# A nanobody on the helices of prefoldin subunit beta

The target is an archaeal prefoldin subunit beta, part of a molecular chaperone.

Target sequence: MVELNLTPHLQEKLEQAQKLQGELEVIVAQRYQLEVSLKEVEKSLEELEKVGDDAPIYKHVGSILVRAKSKDEVKKELEEKKEMLELRIKAVQRQQELLQKKYEEIQREFAAAYGGGAVSG

Starting nanobody: DVQLVESGGGSVQAGGSLRLSCAASGRTSSLRAMAWFRQAPGKEREFVVAINLILGTPSYADSVKGRFTISVDNAKDTVYLQMNSLKPEDTAVYYCAAGKLIFYVAPAYDYWGLGTQVTVSS

Modelled complex:
């Protein structure tokens, strides 16, 4: 940050912006990990559809492989996991949006203090 | 520390296009925003566009929205400014800037390039 002659109020807002930016970075990383997990589930569902109904299917339970009862059981489990990941991604997206709005309020205060113009996405 | 080098400036007729580049080098991992500012003779330096390096989202000044597009390479070492439908009032020295926080005012940027001239003739 370029050195600024800040009022006590603006100094507090700068500190809040730094904290919000840190929180935003954490939430974006969390969202990314959930999206990776979702793509893995989607790929597993795609590959499962190529397997015959009678083919043996194994799943990891910790460090061991366990034979699944059926293709339909695995498909149901994967579809439930997909739905849960989708819901979590939406929740994380909402949290991200709230943090962004708070950060944008601080951006506008600094723009007003230093003569900034209108900004749009 | 961080060094920014602009390229791609030049002269073009109104309605034309130019593509500016800004290459960042050094300790770039702390950067959170990269931006373009411009300054015409006798005027104050004005904000053109910034890109949020956390989200990858751009914010444009109203005067260039719809005509200019910012993008970043996969390594996030280089930002580009595609300038279309150029007007004589776009004539200025264009400066690349980078900072650790995402703000849209010049004092908030820690690092600056030397600038590249863009001239738009009618």

The nanobody sits against the target's helices. Its CDR1 and CDR2 loops meet target Gln21, Glu25 and Val28, CDR3 reaches across to Leu14 and the stretch from Tyr103 to Tyr114, and the framework touches the target's tail. Numbering is sequential along each chain, not an antibody scheme.

All structures and binding changes here are computed predictions, not measurements. Each variant is built on and compared with the working design, the best so far.

## CDR3 and the neighbouring loops

Problem: Binder Arg32 forms a salt bridge with target Glu25, Lys100's backbone hydrogen-bonds to target Gln21, and Tyr104 lies against target Gln107 and Val119. Do lysine, tryptophan and lysine in their respective places damage the interface?

Solution: Yes, predicted binding suffers, and no reliable pose emerges. Lysine keeps arginine's charge but may not reproduce its reach and hydrogen bonding.

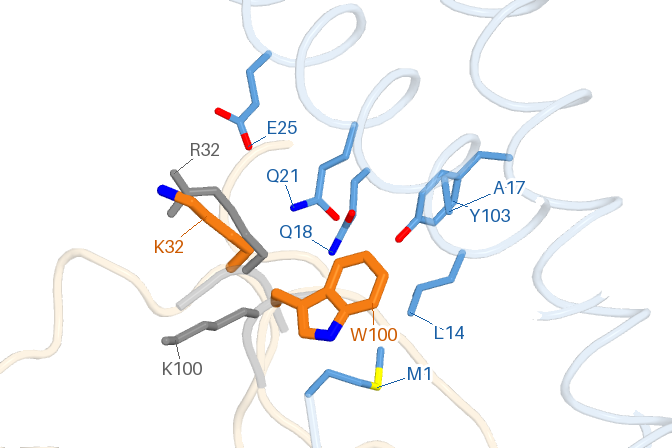
Binder Trp100 and Lys32, laid onto the earlier pose near target Gln21 and Glu25, with old side chains gray, new ones orange and target residues blue. Here and below, any dashes link polar atoms that lie close in one sampled model; only those that persist from model to model count as bonds in the text.

Problem: Binder Ser59 grazes the target's tail, Leu101 rests on target Gln18, and Tyr104 on target Gln107 and Val119. With histidine in place of all three, is binding tighter, looser or the same?

Solution: About the same, as modelled, so the starting design stays. The pose shifts and His104 hydrogen-bonds to target Tyr103 and Gln107. New CDR2 packing on target Leu24 and Tyr103 may offset lost framework contacts with the tail.

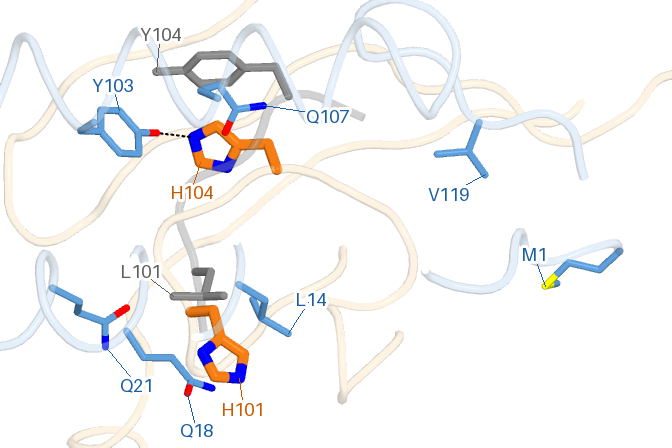
Binder His104 and His101 near target Gln18, Tyr103 and Gln107.

Problem: At those same positions, are tyrosine in place of Ser59, methionine in place of Leu101 and proline in place of Tyr104 bad news?

Solution: Yes, predicted binding falls, with no dependable placement. Proline restricts the backbone and could distort CDR3.

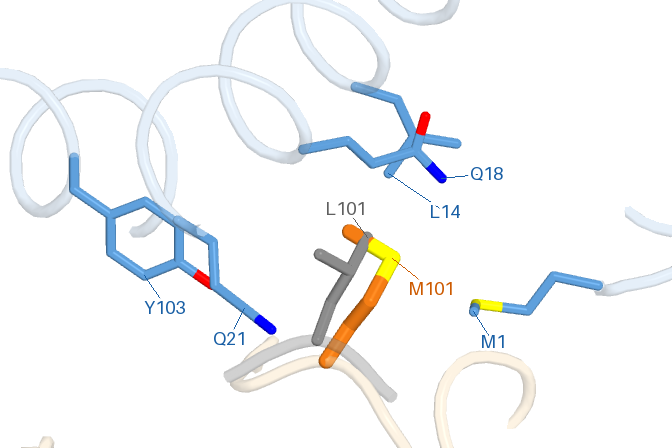
Binder Met101 near target Gln18 and Gln21.

Problem: Binder Phe103 nestles among target Leu14, Ala17, Gln107 and Phe110, Asp110 hydrogen-bonds to target Met1's backbone, and Arg32 pairs with target Glu25. Is binding better or worse with tryptophan in place of Phe103, leucine in place of Asp110 and glutamine in place of Arg32?

Solution: Worse, by prediction, and the pose is uncertain. Glutamine cannot form a salt bridge, and tryptophan may crowd the space between the helices.

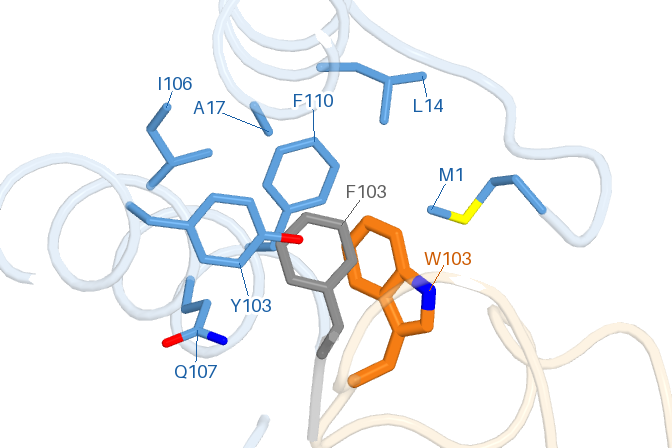
Binder Trp103, laid onto the earlier pose near target Leu14, Ala17 and Phe110.

Problem: Binder Thr28 and Leu53 make no lasting contact, while Arg32 meets target Gln21 and Glu25. Do alanine, tryptophan and lysine in their respective places strengthen or weaken the complex?

Solution: They are predicted to weaken it, leaving no settled pose. Suspicion falls on losing Arg32, the only one at the interface, though the others could alter loop shape.

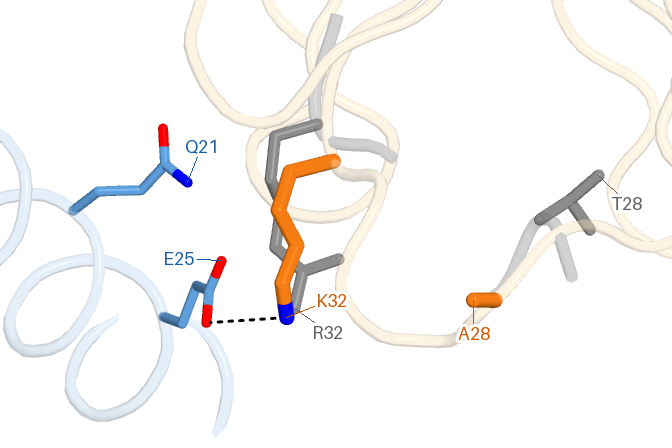
Binder Lys32 and Ala28, with target Gln21 and Glu25.

Problem: Binder Leu55 touches target Val28 and Gln100, and Val105 touches target Ala111 and Tyr114. Could tyrosine in place of Leu55, with glutamate in place of both Val105 and the salt-bridging Arg32, weaken the interaction?

Solution: Yes, predicted binding collapses and the pose is unresolved. Glu32 would face a like charge at target Glu25, and Glu105 would bring charge to a nonpolar patch.

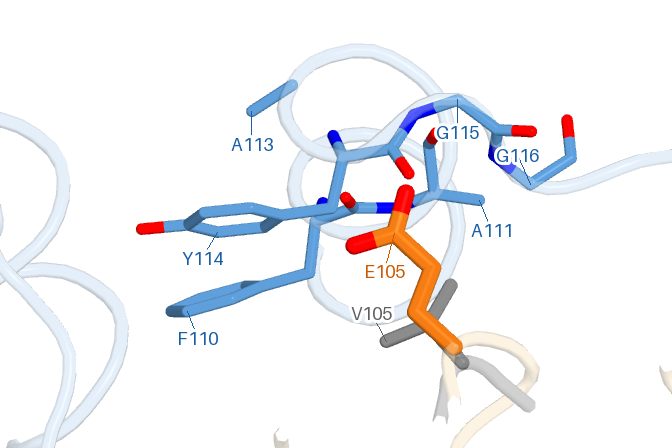
Binder Glu105, laid onto the earlier pose near target Phe110, Ala111 and Tyr114.

## CDR3 and the target's aromatic residues

Problem: Binder Ile102's backbone bonds to target Tyr103 and Gln107, Phe103 sits between the helices, and Ala108 skims target Val2. Do alanine, leucine and methionine in their respective places damage the interface?

Solution: No, they likely benefit binding, and this becomes the working design. Ala102's backbone bonds to target Gln21 and Tyr103, Leu103 contacts target Ala17, Tyr103, Gln107 and Phe110, and Met108 reaches target Leu4, Leu14 and Phe110. Framework contacts with the tail disappear. Smaller residues may let the loop settle while methionine adds nonpolar packing, but their contributions cannot be separated.

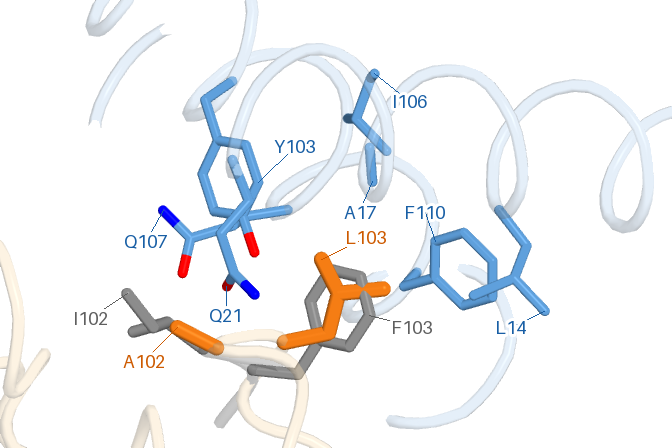
Binder Leu103 and Ala102 near target Gln21, Tyr103 and Phe110.

Problem: Binder Lys100 bonds to target Gln21, Leu101 now covers target Gln18 and Gln21, and Asp110 only brushes target Met1. What is the verdict on tyrosine, lysine and phenylalanine in their respective places?

Solution: Much looser, as computed, with no trustworthy pose. Lys100 bonds through its backbone, so replacing its side chain may act indirectly, through loop shape.

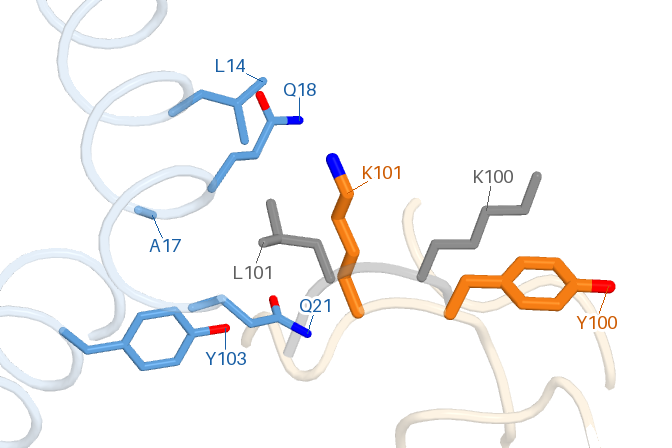
Binder Lys101 and Tyr100 near target Gln18 and Gln21.

Problem: Are phenylalanine in place of Arg32, leucine in place of Lys100 and glycine in place of Met108 bad news? The first two touch target Gln21, and the third target Leu4, Leu14 and Phe110.

Solution: Yes, predicted binding drops steeply and placement is unclear. Losing both the salt bridge to target Glu25 and methionine's packing probably undermines opposite ends of the interface.

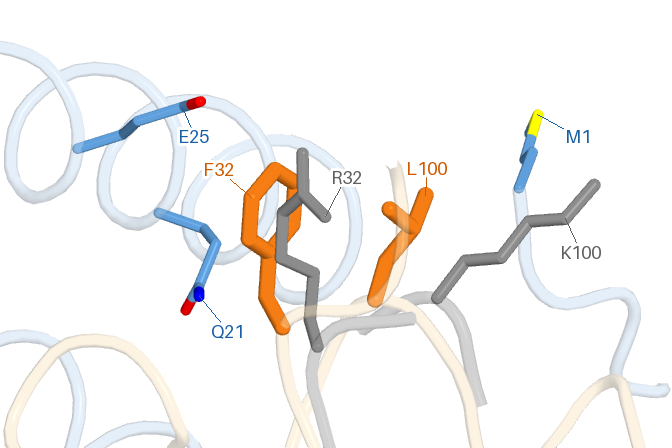
Binder Phe32 and Leu100 near target Gln21 and Glu25.

## The contacts around target Glu25

Problem: Binder Arg32 and Ile54 both meet target Glu25, Ile54 also touches target Val28, and Tyr104 rests on target Gln107. Is binding better or worse with lysine, valine and arginine in their respective places?

Solution: Far worse, by prediction, without a convincing pose. Lysine at 32 again accompanies a loss, though valine's shorter reach or the new charge at 104 could contribute.

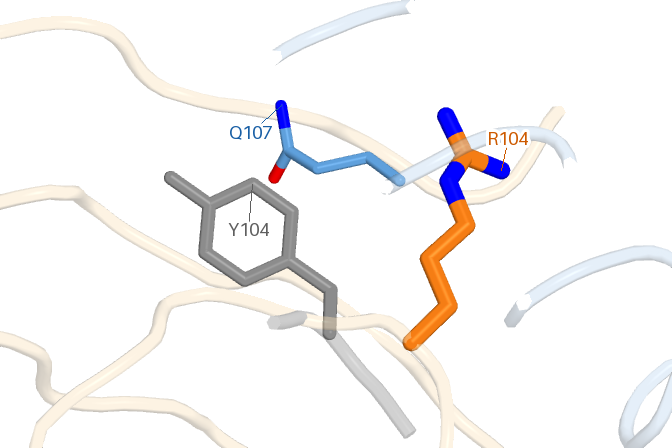
Binder Arg104, laid onto the earlier pose beside target Gln107.

Problem: Binder Arg32 and Lys100 flank target Gln21, and Val105 now lies on target Phe110 and Tyr114. Do tyrosine, glutamate and threonine in their respective places strengthen or weaken the complex?

Solution: The modelled complex weakens greatly and has no clear arrangement. Removing two positive charges and adding a negative one probably suits the surface near target Glu25 poorly.

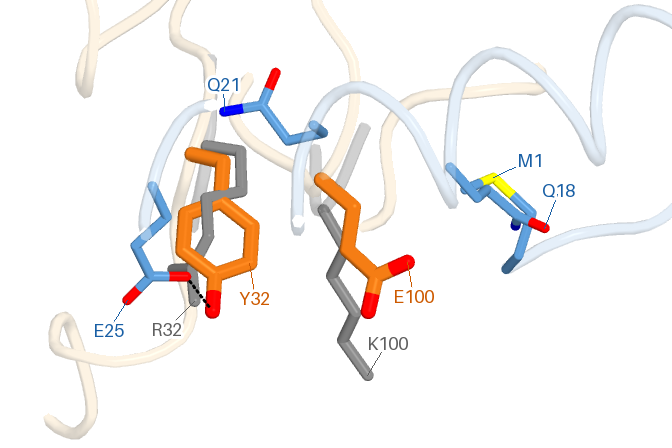
Binder Tyr32 and Glu100 near target Gln21 and Glu25.

Problem: Could serine in place of Arg32, histidine in place of Leu55 and leucine in place of Asp110 weaken the interaction? The old residues meet target Glu25, Gln100 and, faintly, Met1.

Solution: Yes, a large loss is expected, and the pose is undetermined. Serine is short and uncharged, a likely poor stand-in for the salt bridge.

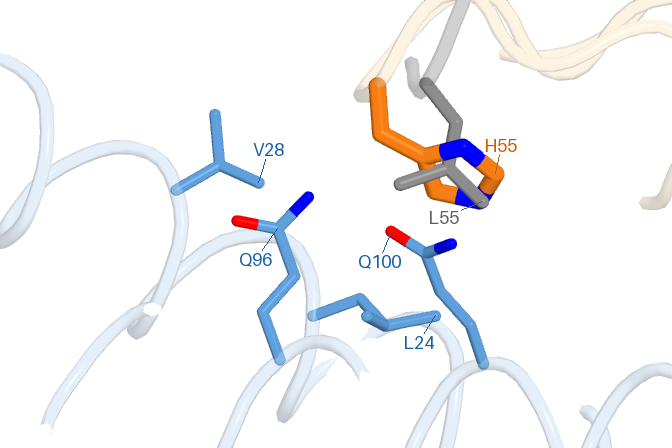
Binder His55 near target Val28 and Gln100.

## Side chains along CDR3

Problem: Binder Leu101 covers target Gln18 and Gln21, Leu103 spans the helices, and Val105 touches target Phe110 and Tyr114. Do tyrosine, phenylalanine and leucine in their respective places damage the interface?

Solution: Yes, predicted binding suffers badly. Tyr101 and Leu105 keep the same partners, but Phe103 trades target Gln107 and Phe110 for Leu14, and Ala102's bond to target Gln21 moves to Gln107. The combined bulk may displace the loop.

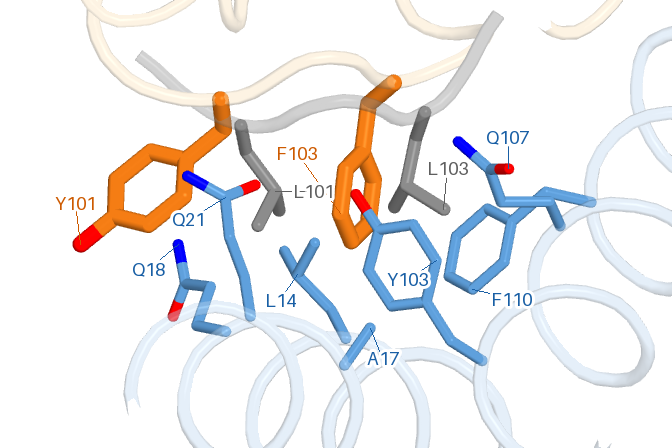
Binder Phe103 and Tyr101 near target Leu14, Gln18 and Tyr103.

Problem: Binder Ala102 bonds to target Gln21 and Tyr103, Tyr104 lies on target Gln107, and Val105 on target Phe110 and Tyr114. Is binding tighter, looser or the same with leucine, leucine and tyrosine in their respective places?

Solution: Looser, as modelled. Leu104 gains target Val119 and Tyr105 gains target Ala111, but positions 101 and 102 both lose target Gln21. A larger residue at 102 may hold the loop away.

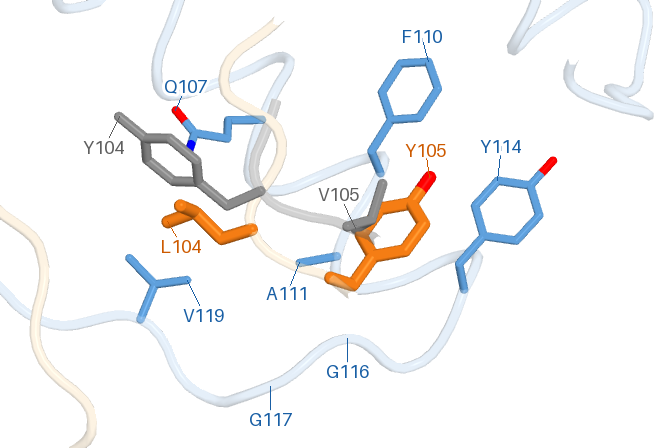
Binder Tyr105 and Leu104 near target Gln107, Phe110 and Tyr114.

Problem: Are serine in place of Leu101, histidine in place of Leu103 and phenylalanine in place of Tyr109 bad news? The leucines pack against the target's helices, while Tyr109 grazes target Val2.

Solution: Yes, predicted binding falls sharply, with no credible pose. Histidine at 101 was tolerated in an earlier combination, so polarity at 103 or serine's small size is a likelier cause than polarity at 101.

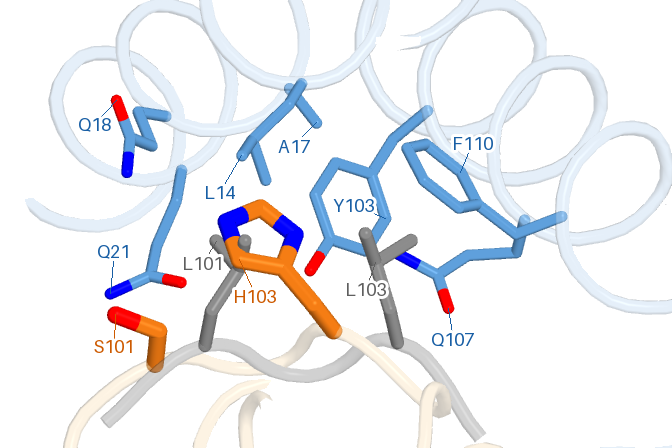
Binder His103 and Ser101 near target Gln18, Tyr103 and Phe110.

Problem: Binder Met34 makes no steady contact, Tyr104 rests on target Gln107, and Tyr109 skims target Val2. Is binding better or worse with threonine, phenylalanine and methionine in their respective places?

Solution: Better, by prediction, and all three are kept. Phe104 stays on target Gln107, while Thr34 and Met109 have no lasting contacts. Binder Ile54 gains target Gln21 and Met108 gains target Leu6, hinting at subtle reseating, but the substituted residues' own contacts do not explain the gain.

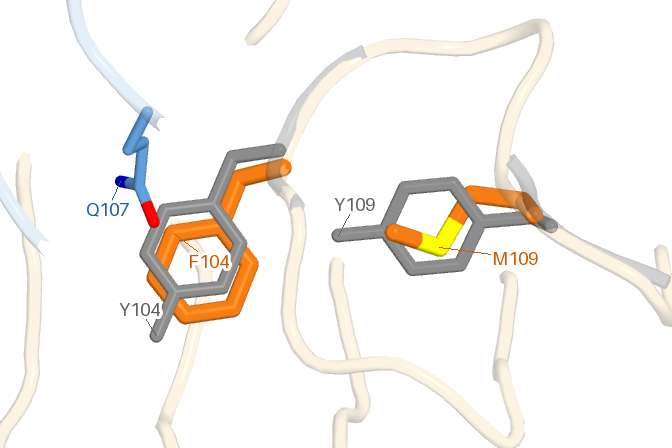
Binder Phe104 and Met109, with target Gln107.

## What the target wants

The best design overall carries Thr34, Ala102, Leu103, Phe104, Met108 and Met109. It is predicted to bind far better than the start, with moderate confidence in its interface.

Final nanobody: DVQLVESGGGSVQAGGSLRLSCAASGRTSSLRATAWFRQAPGKEREFVVAINLILGTPSYADSVKGRFTISVDNAKDTVYLQMNSLKPEDTAVYYCAAGKLALFVAPMMDYWGLGTQVTVSS

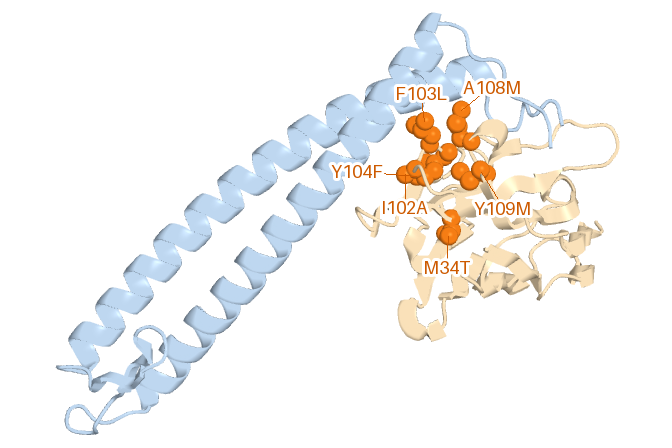
The final complex, target pale blue and binder pale orange, with side chains changed from the start as orange spheres.

The predictions favor Arg32 against target Glu25, supported by aliphatic Ile54 and Leu55, and Lys100 and Leu101 beside target Gln21. Every variant replacing Arg32 or Lys100 fares worse, though neither is ever changed alone.

Further along CDR3, they favor a small residue at 102 with its backbone bonded to target Gln21 and Tyr103, leucine at 103, an uncharged ring at 104, and compact, nonpolar Val105 on target Phe110 and Tyr114. A long nonpolar residue at 108 reaches target Leu4, Leu6, Leu14 and Phe110. Framework contact with the tail appears dispensable.

Since substitutions always come in groups, the cautions are inferences. The predictions argue against giving up the salt bridge, placing charge at 104 or 105, and adding bulk at 102, 103 or 105.